Researcher: The target is pantoate-beta-alanine ligase from Falsiroseomonas stagni, and the binder is an 82-residue minibinder.

Target: MREADGLAMSSRNIRLSPAERALAPLLPKLMRDALDRIANGAPPDPVLTDAQDQLRAAGFAPDYLALVQPETLAPWQSGPGRLLAAARLGDVRLLDNVALAAPG

Starting binder: SEEEFFRRFFQSRFRRFVLRLLANEDALAEFASAFGDDEDLEDVVDEMLAAVVKPAQAGEPPDDEEQWRLLKRFRRIYERHQ

This is the structural model for those sequences.
Amino acid sequence: MREADGLAMSSRNIRLSPAERALAPLLPKLMRDALDRIANGAPPDPVLTDAQDQLRAAGFAPDYLALVQPETLAPWQSGPGRLLAAARLGDVRLLDNVALAAPG
Amino acid sequence: SEEEFFRRFFQSRFRRFVLRLLANEDALAEFASAFGDDEDLEDVVDEMLAAVVKPAQAGEPPDDEEQWRLLKRFRRIYERHQ
């Protein structure tokens, strides 16, 4: 479930300051941008490292950003995936997950 | 139902329980509805995800004691809402 701007719904979101709340949707945006690159054949490790760097540059403190097999949560190898994230923005820990569709 | 949640604890390992929560937004919504707007529920799900994802990302074995502690904490949250 998501807010209109893409931020995953959570009771924690009310603790974001107005400036943090305006930044928060960047988390799912960068996750989807990374997944698009991976779906087009880019290797996951450098793509996810770059996404974490972009999150840090925007003021997030990523704890993890992990692409996993959806059935096992083991590191992703091929096929459908799910990107899982936890990142702090200010004093608020945000969680999100986004599906990787199987690439064509 | 409450009985269904307890059966899930007996029938699935920690990882499988976390997978069910992530894969089924309706199950998570039903779960949250049964417990109201409970910040403790979000906190324990957050820790459960970290307990699976971070060791795997680091190439480390899972911490069985930590996962068991988190299941016990989840059980206390469930019992509080009975």

What is the site like?

Modeller: Binder helix 1 lies against the target's Glu71 to Leu73 loop. Helix 3 crosses target strand residues, including Tyr64 and Leu95, and pairs acidic side chains with target Arg12, Arg15 and Arg93. All structures and outcomes here are computed predictions, untested by experiment.

Researcher: What does R8A do in helix 1?

Modeller: Predicted binding is unchanged. Neither arginine nor alanine makes lasting contact with the target, and the starting design remains the running best.

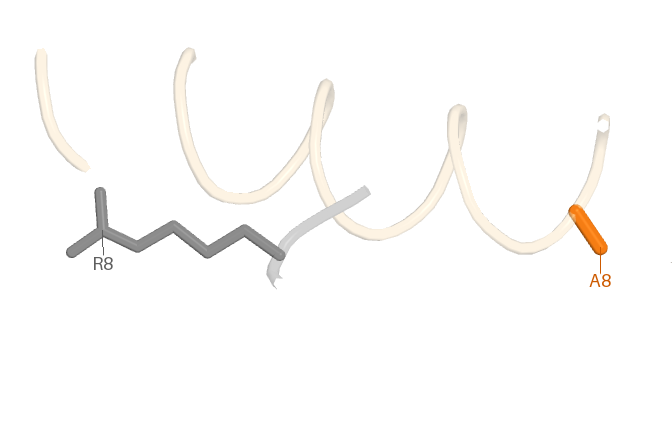
R8A is shown with the old binder overlaid on the new pose and no target residue in range; close-ups colour old side chains gray, new ones orange and target residues blue. The close-ups each come from a single predicted structure, whose polar contacts are dashed; some don't hold up in repeat predictions, and the text doesn't count them.

Researcher: And L22T, further along that helix?

Modeller: This mutant is a far better predicted binder and becomes the running best. Leucine rests against target Leu73 and Leu84; threonine keeps Leu84 and adds a backbone hydrogen bond to target Arg82. Binder Ala23 also bonds to Arg82, binder Glu25 pairs with target Arg2, and binder Leu28 meets target Leu95, though binder Glu42 loses some contact with target Ser11. The smaller side chain may let the backbone settle closer.

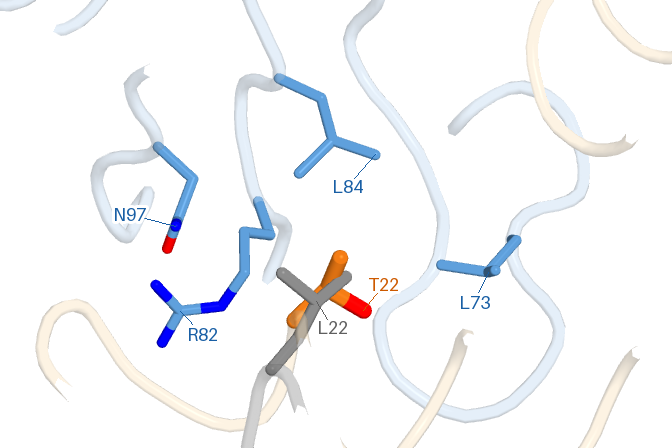
L22T is shown with target Leu73, Arg82, Leu84 and Asn97.

Researcher: What about S12G/N24S?

Modeller: It scores level with the running best. Binder position 12 has no steady contact either way, and at loop position 24 both residues only graze target Arg82 and Asn97.

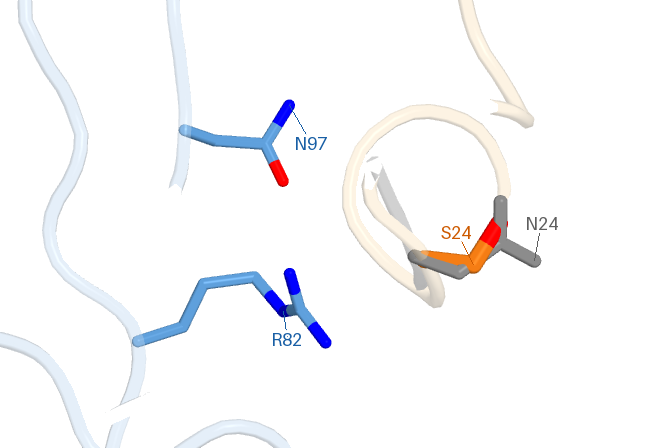
N24S is shown with target Arg82 and Asn97.

Researcher: How does R15L/L19I fare in helix 1?

Modeller: It comes out ahead in the prediction, and both swaps carry forward. Binder Arg15 gives up a hydrogen bond to the target's Thr72 backbone for a light touch from leucine. Binder Ile19 keeps leucine's contacts with target Glu71, Thr72 and Leu73. These contacts don't explain the gain, and neither swap can be credited alone.

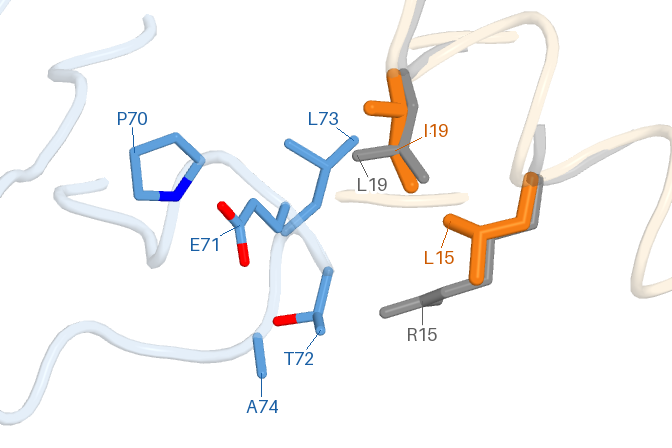
R15L/L19I is shown with target residues Pro70 to Ala74.

Researcher: And A56R in helix 3?

Modeller: No change in affinity is expected, so it isn't kept. Alanine skims target Leu73 and Pro75, while arginine lies against Leu73 without apparent benefit.

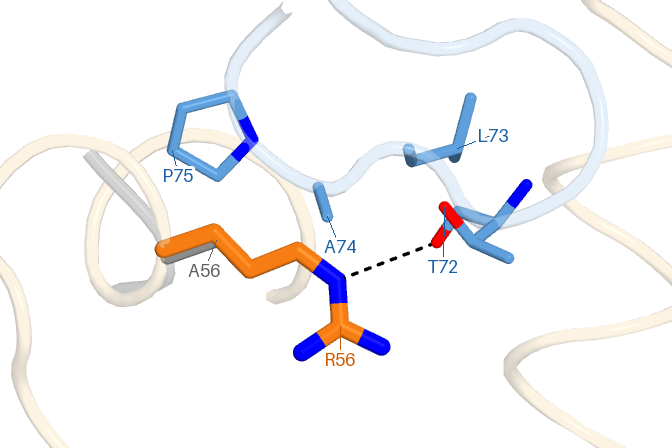
A56R is shown with target residues Thr72 to Pro75.

Researcher: What does R8A do on the current running best?

Modeller: Predicted binding is again unchanged, with neither residue engaging the target. Binder Arg8 stays.

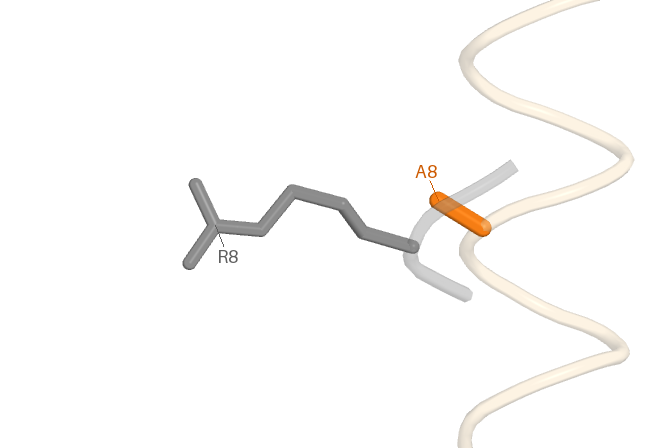
R8A is shown with no target residue near enough to draw.

Researcher: What about exchanging neighbouring acids, E25D/D26E?

Modeller: Predicted binding is greatly reduced. In the binder's loop, Glu25 forms a salt bridge with target Arg2, whereas the shorter aspartate pairs with target Arg82. In helix 2, binder Asp26 sits against target Met1 and hydrogen-bonds to its backbone, but glutamate hardly touches it. Charge is conserved, so side-chain length probably matters at one or both positions.

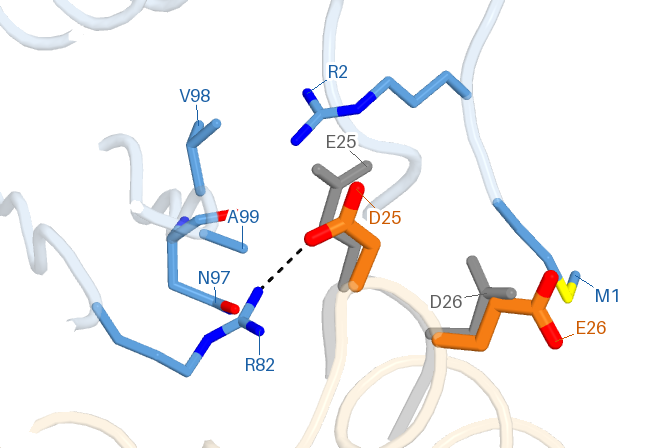
E25D/D26E is shown with target Met1, Arg2 and Arg82.

Researcher: And E25D/D46Q?

Modeller: It scores far below the running best. Here binder Asp25 reaches both target Arg2 and Arg82. In helix 3, glutamine keeps Asp46's packing against target Arg93 and Leu95 but loses its salt bridges to target Arg12 and Arg93. Binder Ala23 also loses its Arg82 bond, while binder Glu39 pairs with target Arg15. Removing a charge between two arginines is a plausible cause, though it isn't isolated.

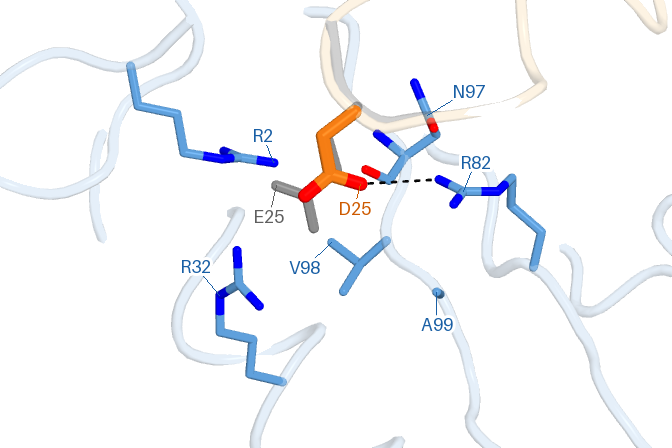
E25D is shown with target Arg2, Arg82 and Asn97.

Researcher: How about I19A/A32L?

Modeller: The prediction is a tie, so neither is kept. Alanine at binder position 19 retains target Leu73 but drops Glu71 and Thr72, while binder Leu15 moves against Leu73, perhaps compensating. Position 32 in helix 2 has no lasting contact either way.

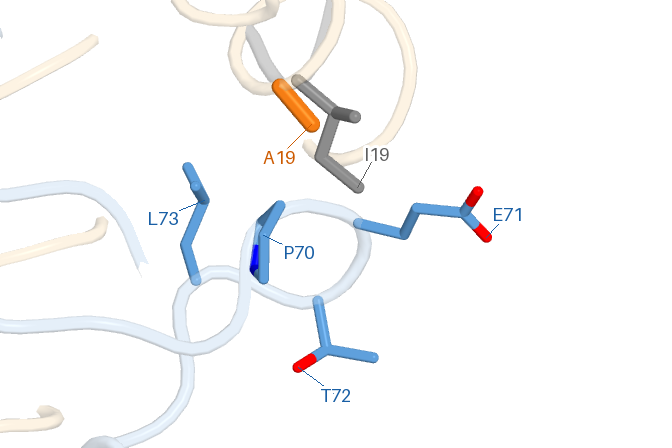
I19A is shown with target residues Pro70 to Leu73.

Researcher: What does V18T/E30D do?

Modeller: It is expected to reduce affinity sharply. Binder position 18 still meets target Leu73, and position 30 still brushes target Met1, so the contacts don't explain it. Possibly threonine's hydroxyl is poorly suited to a spot where valine offers leucine only hydrocarbon.

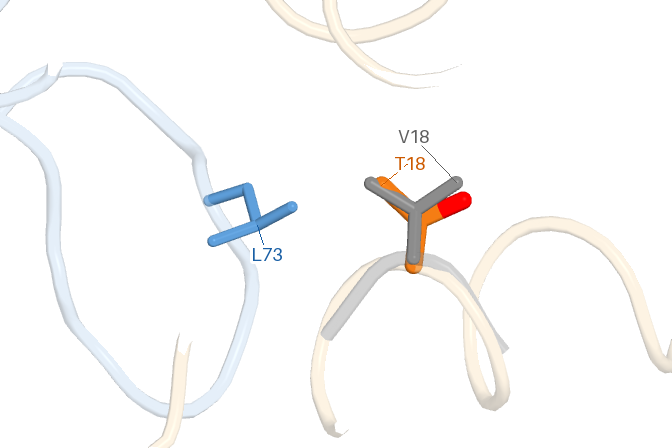
V18T is shown with target Leu73.

Researcher: And V18Y/L28F?

Modeller: This is a far poorer predicted binder. Tyrosine loses valine's contact with target Leu73 and only grazes Leu95. Binder position 28 goes from brushing target Leu95 to resting on Met1. The pose shifts: binder Ile19 leaves target Glu71 and Thr72, binder Thr22 bonds to target Asn97 instead of Arg82, and binder Leu15 meets Leu73. One or both rings may be too bulky for the original fit.

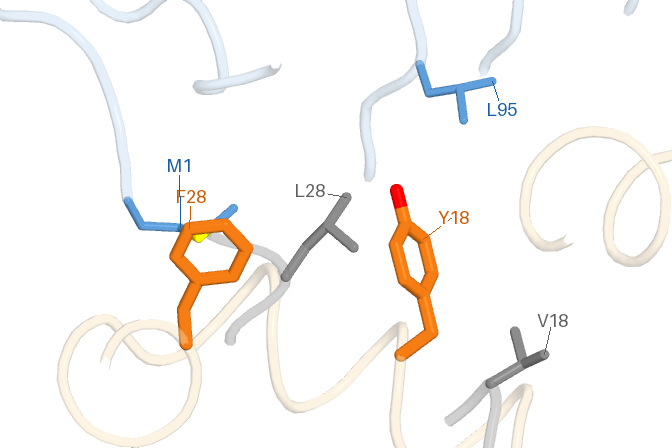
V18Y/L28F is shown with target Met1 and Leu95, the old binder overlaid on the new pose.

Researcher: What about D46N/Q57K in helix 3?

Modeller: It comes out far behind in the prediction. Asparagine stays against target Arg93 and Leu95 but lacks aspartate's salt bridges to Arg12 and Arg93. Lysine trades glutamine's contact with target Ala66 for a hydrogen bond to the target's Leu65 backbone, and binder Glu39 pairs with target Arg15. Both mutants that neutralize binder Asp46 fare badly, suggesting its charge matters, although each carries another swap.

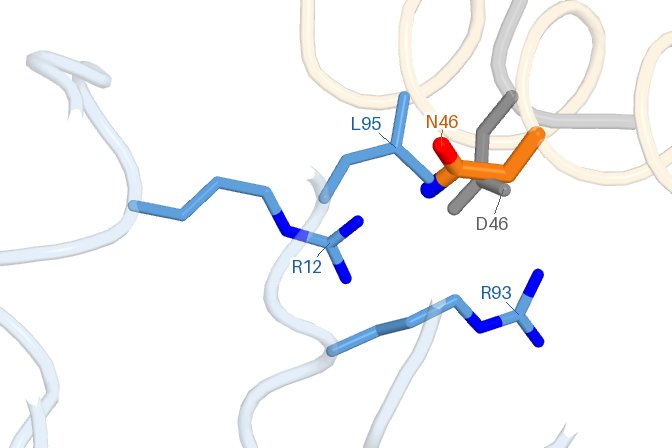
D46N is shown with target Arg12, Arg93 and Leu95.

Researcher: And A23Y/E25Q?

Modeller: Predicted binding is reduced. In place of alanine's backbone bond to target Arg82, tyrosine lies against target Arg82 and Pro70 and bonds to the Pro70 backbone. Neutral glutamine loses the salt bridge to target Arg2 and just skims Met1. Binder Val18 and Ile19 lose contacts along the target's Leu73 loop, which new contacts from binder Thr22 and Val53 apparently don't offset.

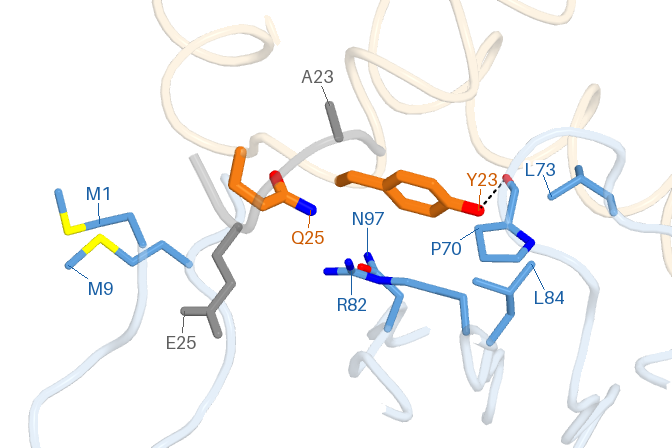
A23Y/E25Q is shown with target Met1, Pro70 and Arg82, the old binder overlaid on the new pose.

Researcher: What does Q11E do in helix 1?

Modeller: It scores about the same and isn't kept. Neither side chain holds a contact with the target.

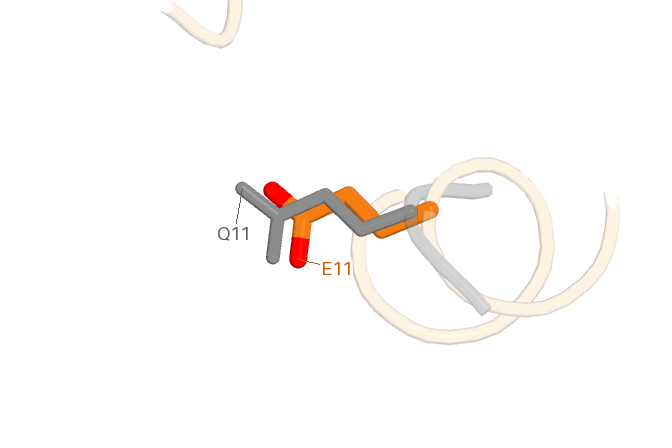
Q11E is shown with no target residue near enough to draw.

Researcher: How does I19Q/Q57M fare?

Modeller: Predicted binding is unchanged, so the running best stands. Binder Gln19 keeps target Glu71 and Leu73, loses Thr72 and hydrogen-bonds to the Pro70 backbone. Methionine keeps target Ala66 and adds Pro75, and binder Leu15 settles against Leu73. Both swapped positions seem tolerant.

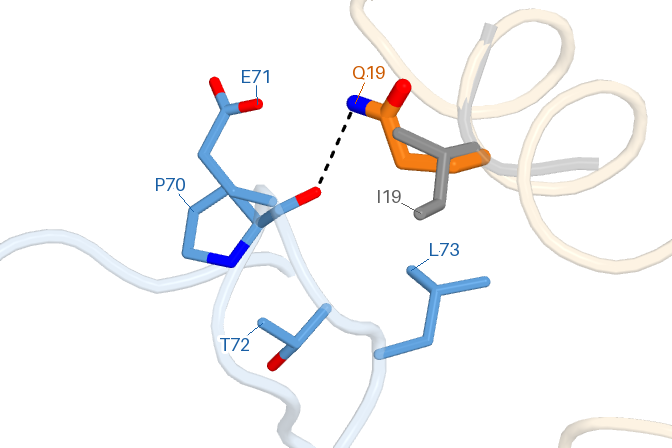
I19Q is shown with target residues Pro70 to Leu73.

Researcher: And P55A in helix 3?

Modeller: It is a poorer predicted binder. Neither residue steadily touches the target, but neighbouring binder Lys54 loses its packing against target Asp63 and Tyr64. Proline may shape the helix in a way that positions that lysine.

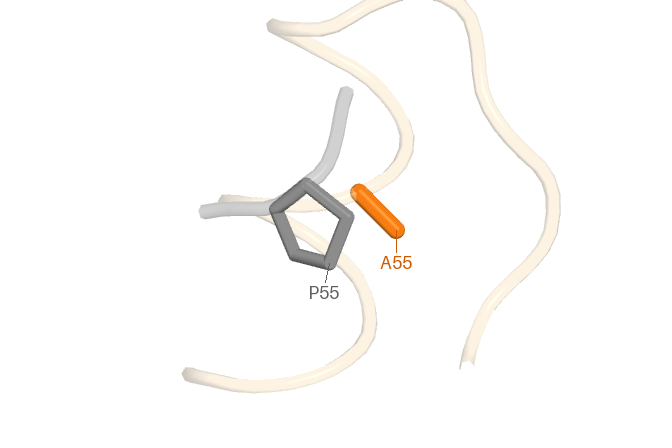
P55A is shown with no target residue near enough to draw.

Researcher: What about E42Q/A50Q in the same helix?

Modeller: It comes out level in the prediction and isn't kept. Binder Gln42 preserves the hydrogen bond to target Ser11, which needs no charge. Binder position 50 still only brushes target Tyr64 and Arg93, and now Asp63. Contacts gained and lost elsewhere may balance out.

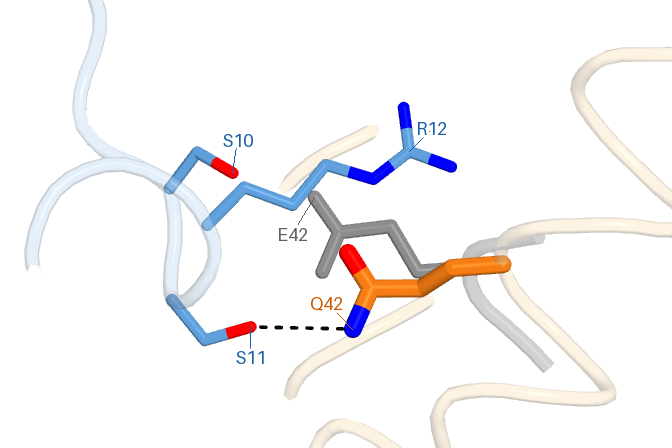
E42Q is shown with target Ser10, Ser11 and Arg12.

Researcher: And A23L/K54P?

Modeller: It scores far below the running best. No reliable pose emerges, so the new contacts are unknown. Beforehand, binder Ala23 bonds to target Arg82, and binder Lys54 pairs with target Asp63 and lies against Tyr64. Proline removes that charge and could distort helix 3, but the leucine may also contribute.

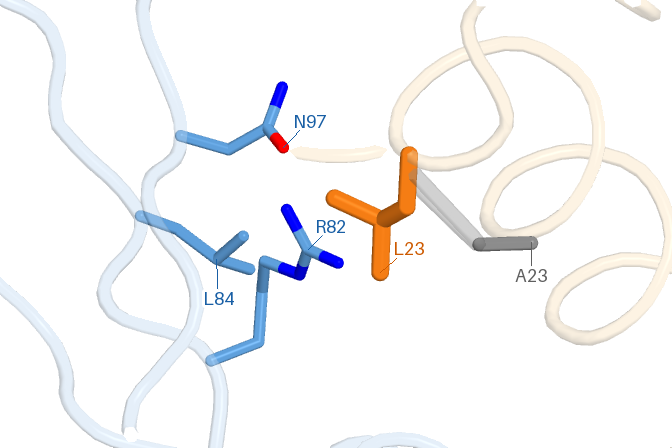
A23L is shown with target Arg82, Leu84 and Asn97.

Researcher: Which design is best overall?

Modeller: The one carrying R15L/L19I/L22T, a far better predicted binder than the start, with a confidently modelled interface.

Final binder: SEEEFFRRFFQSRFLRFVIRLTANEDALAEFASAFGDDEDLEDVVDEMLAAVVKPAQAGEPPDDEEQWRLLKRFRRIYERHQ

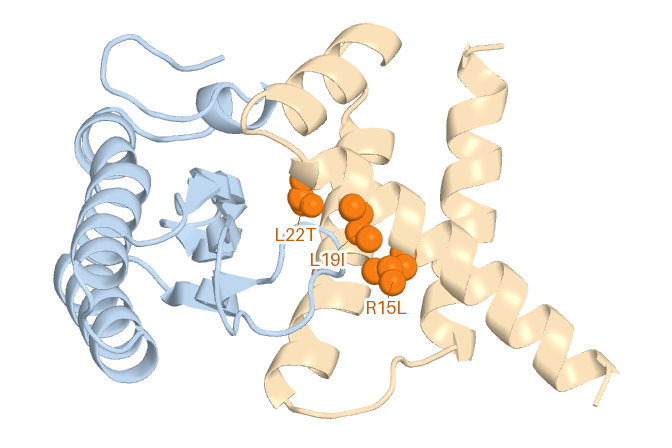
The final complex is shown with the target pale blue, the binder pale orange and side chains that differ from the start as orange spheres.

Researcher: So what does this target want from a binder?

Modeller: The predictions favor compact side chains on binder helix 1: nonpolar Val18 against target Leu73, and Thr22 and Ala23 with their backbones bonded to target Arg82. Binder Leu15 and Ile19 are favored as a pair, though position 19 also accepts alanine or glutamine. They favor acids at binder Glu25, facing target Arg2, at Asp26, facing target Met1, and at Asp46, between target Arg12 and Arg93. Binder Lys54, apparently supported by Pro55, supplies the opposite charge for target Asp63. Binder Asp43, Val52 and Val53 also line the interface but are never varied.

The predictions disfavor replacing binder Pro55 with alanine. Less certainly, since these swaps come in pairs, they argue against polar or bulky residues at binder position 18, bulk at 23, changing the acids at 25 and 26, neutralizing 46, and proline at 54.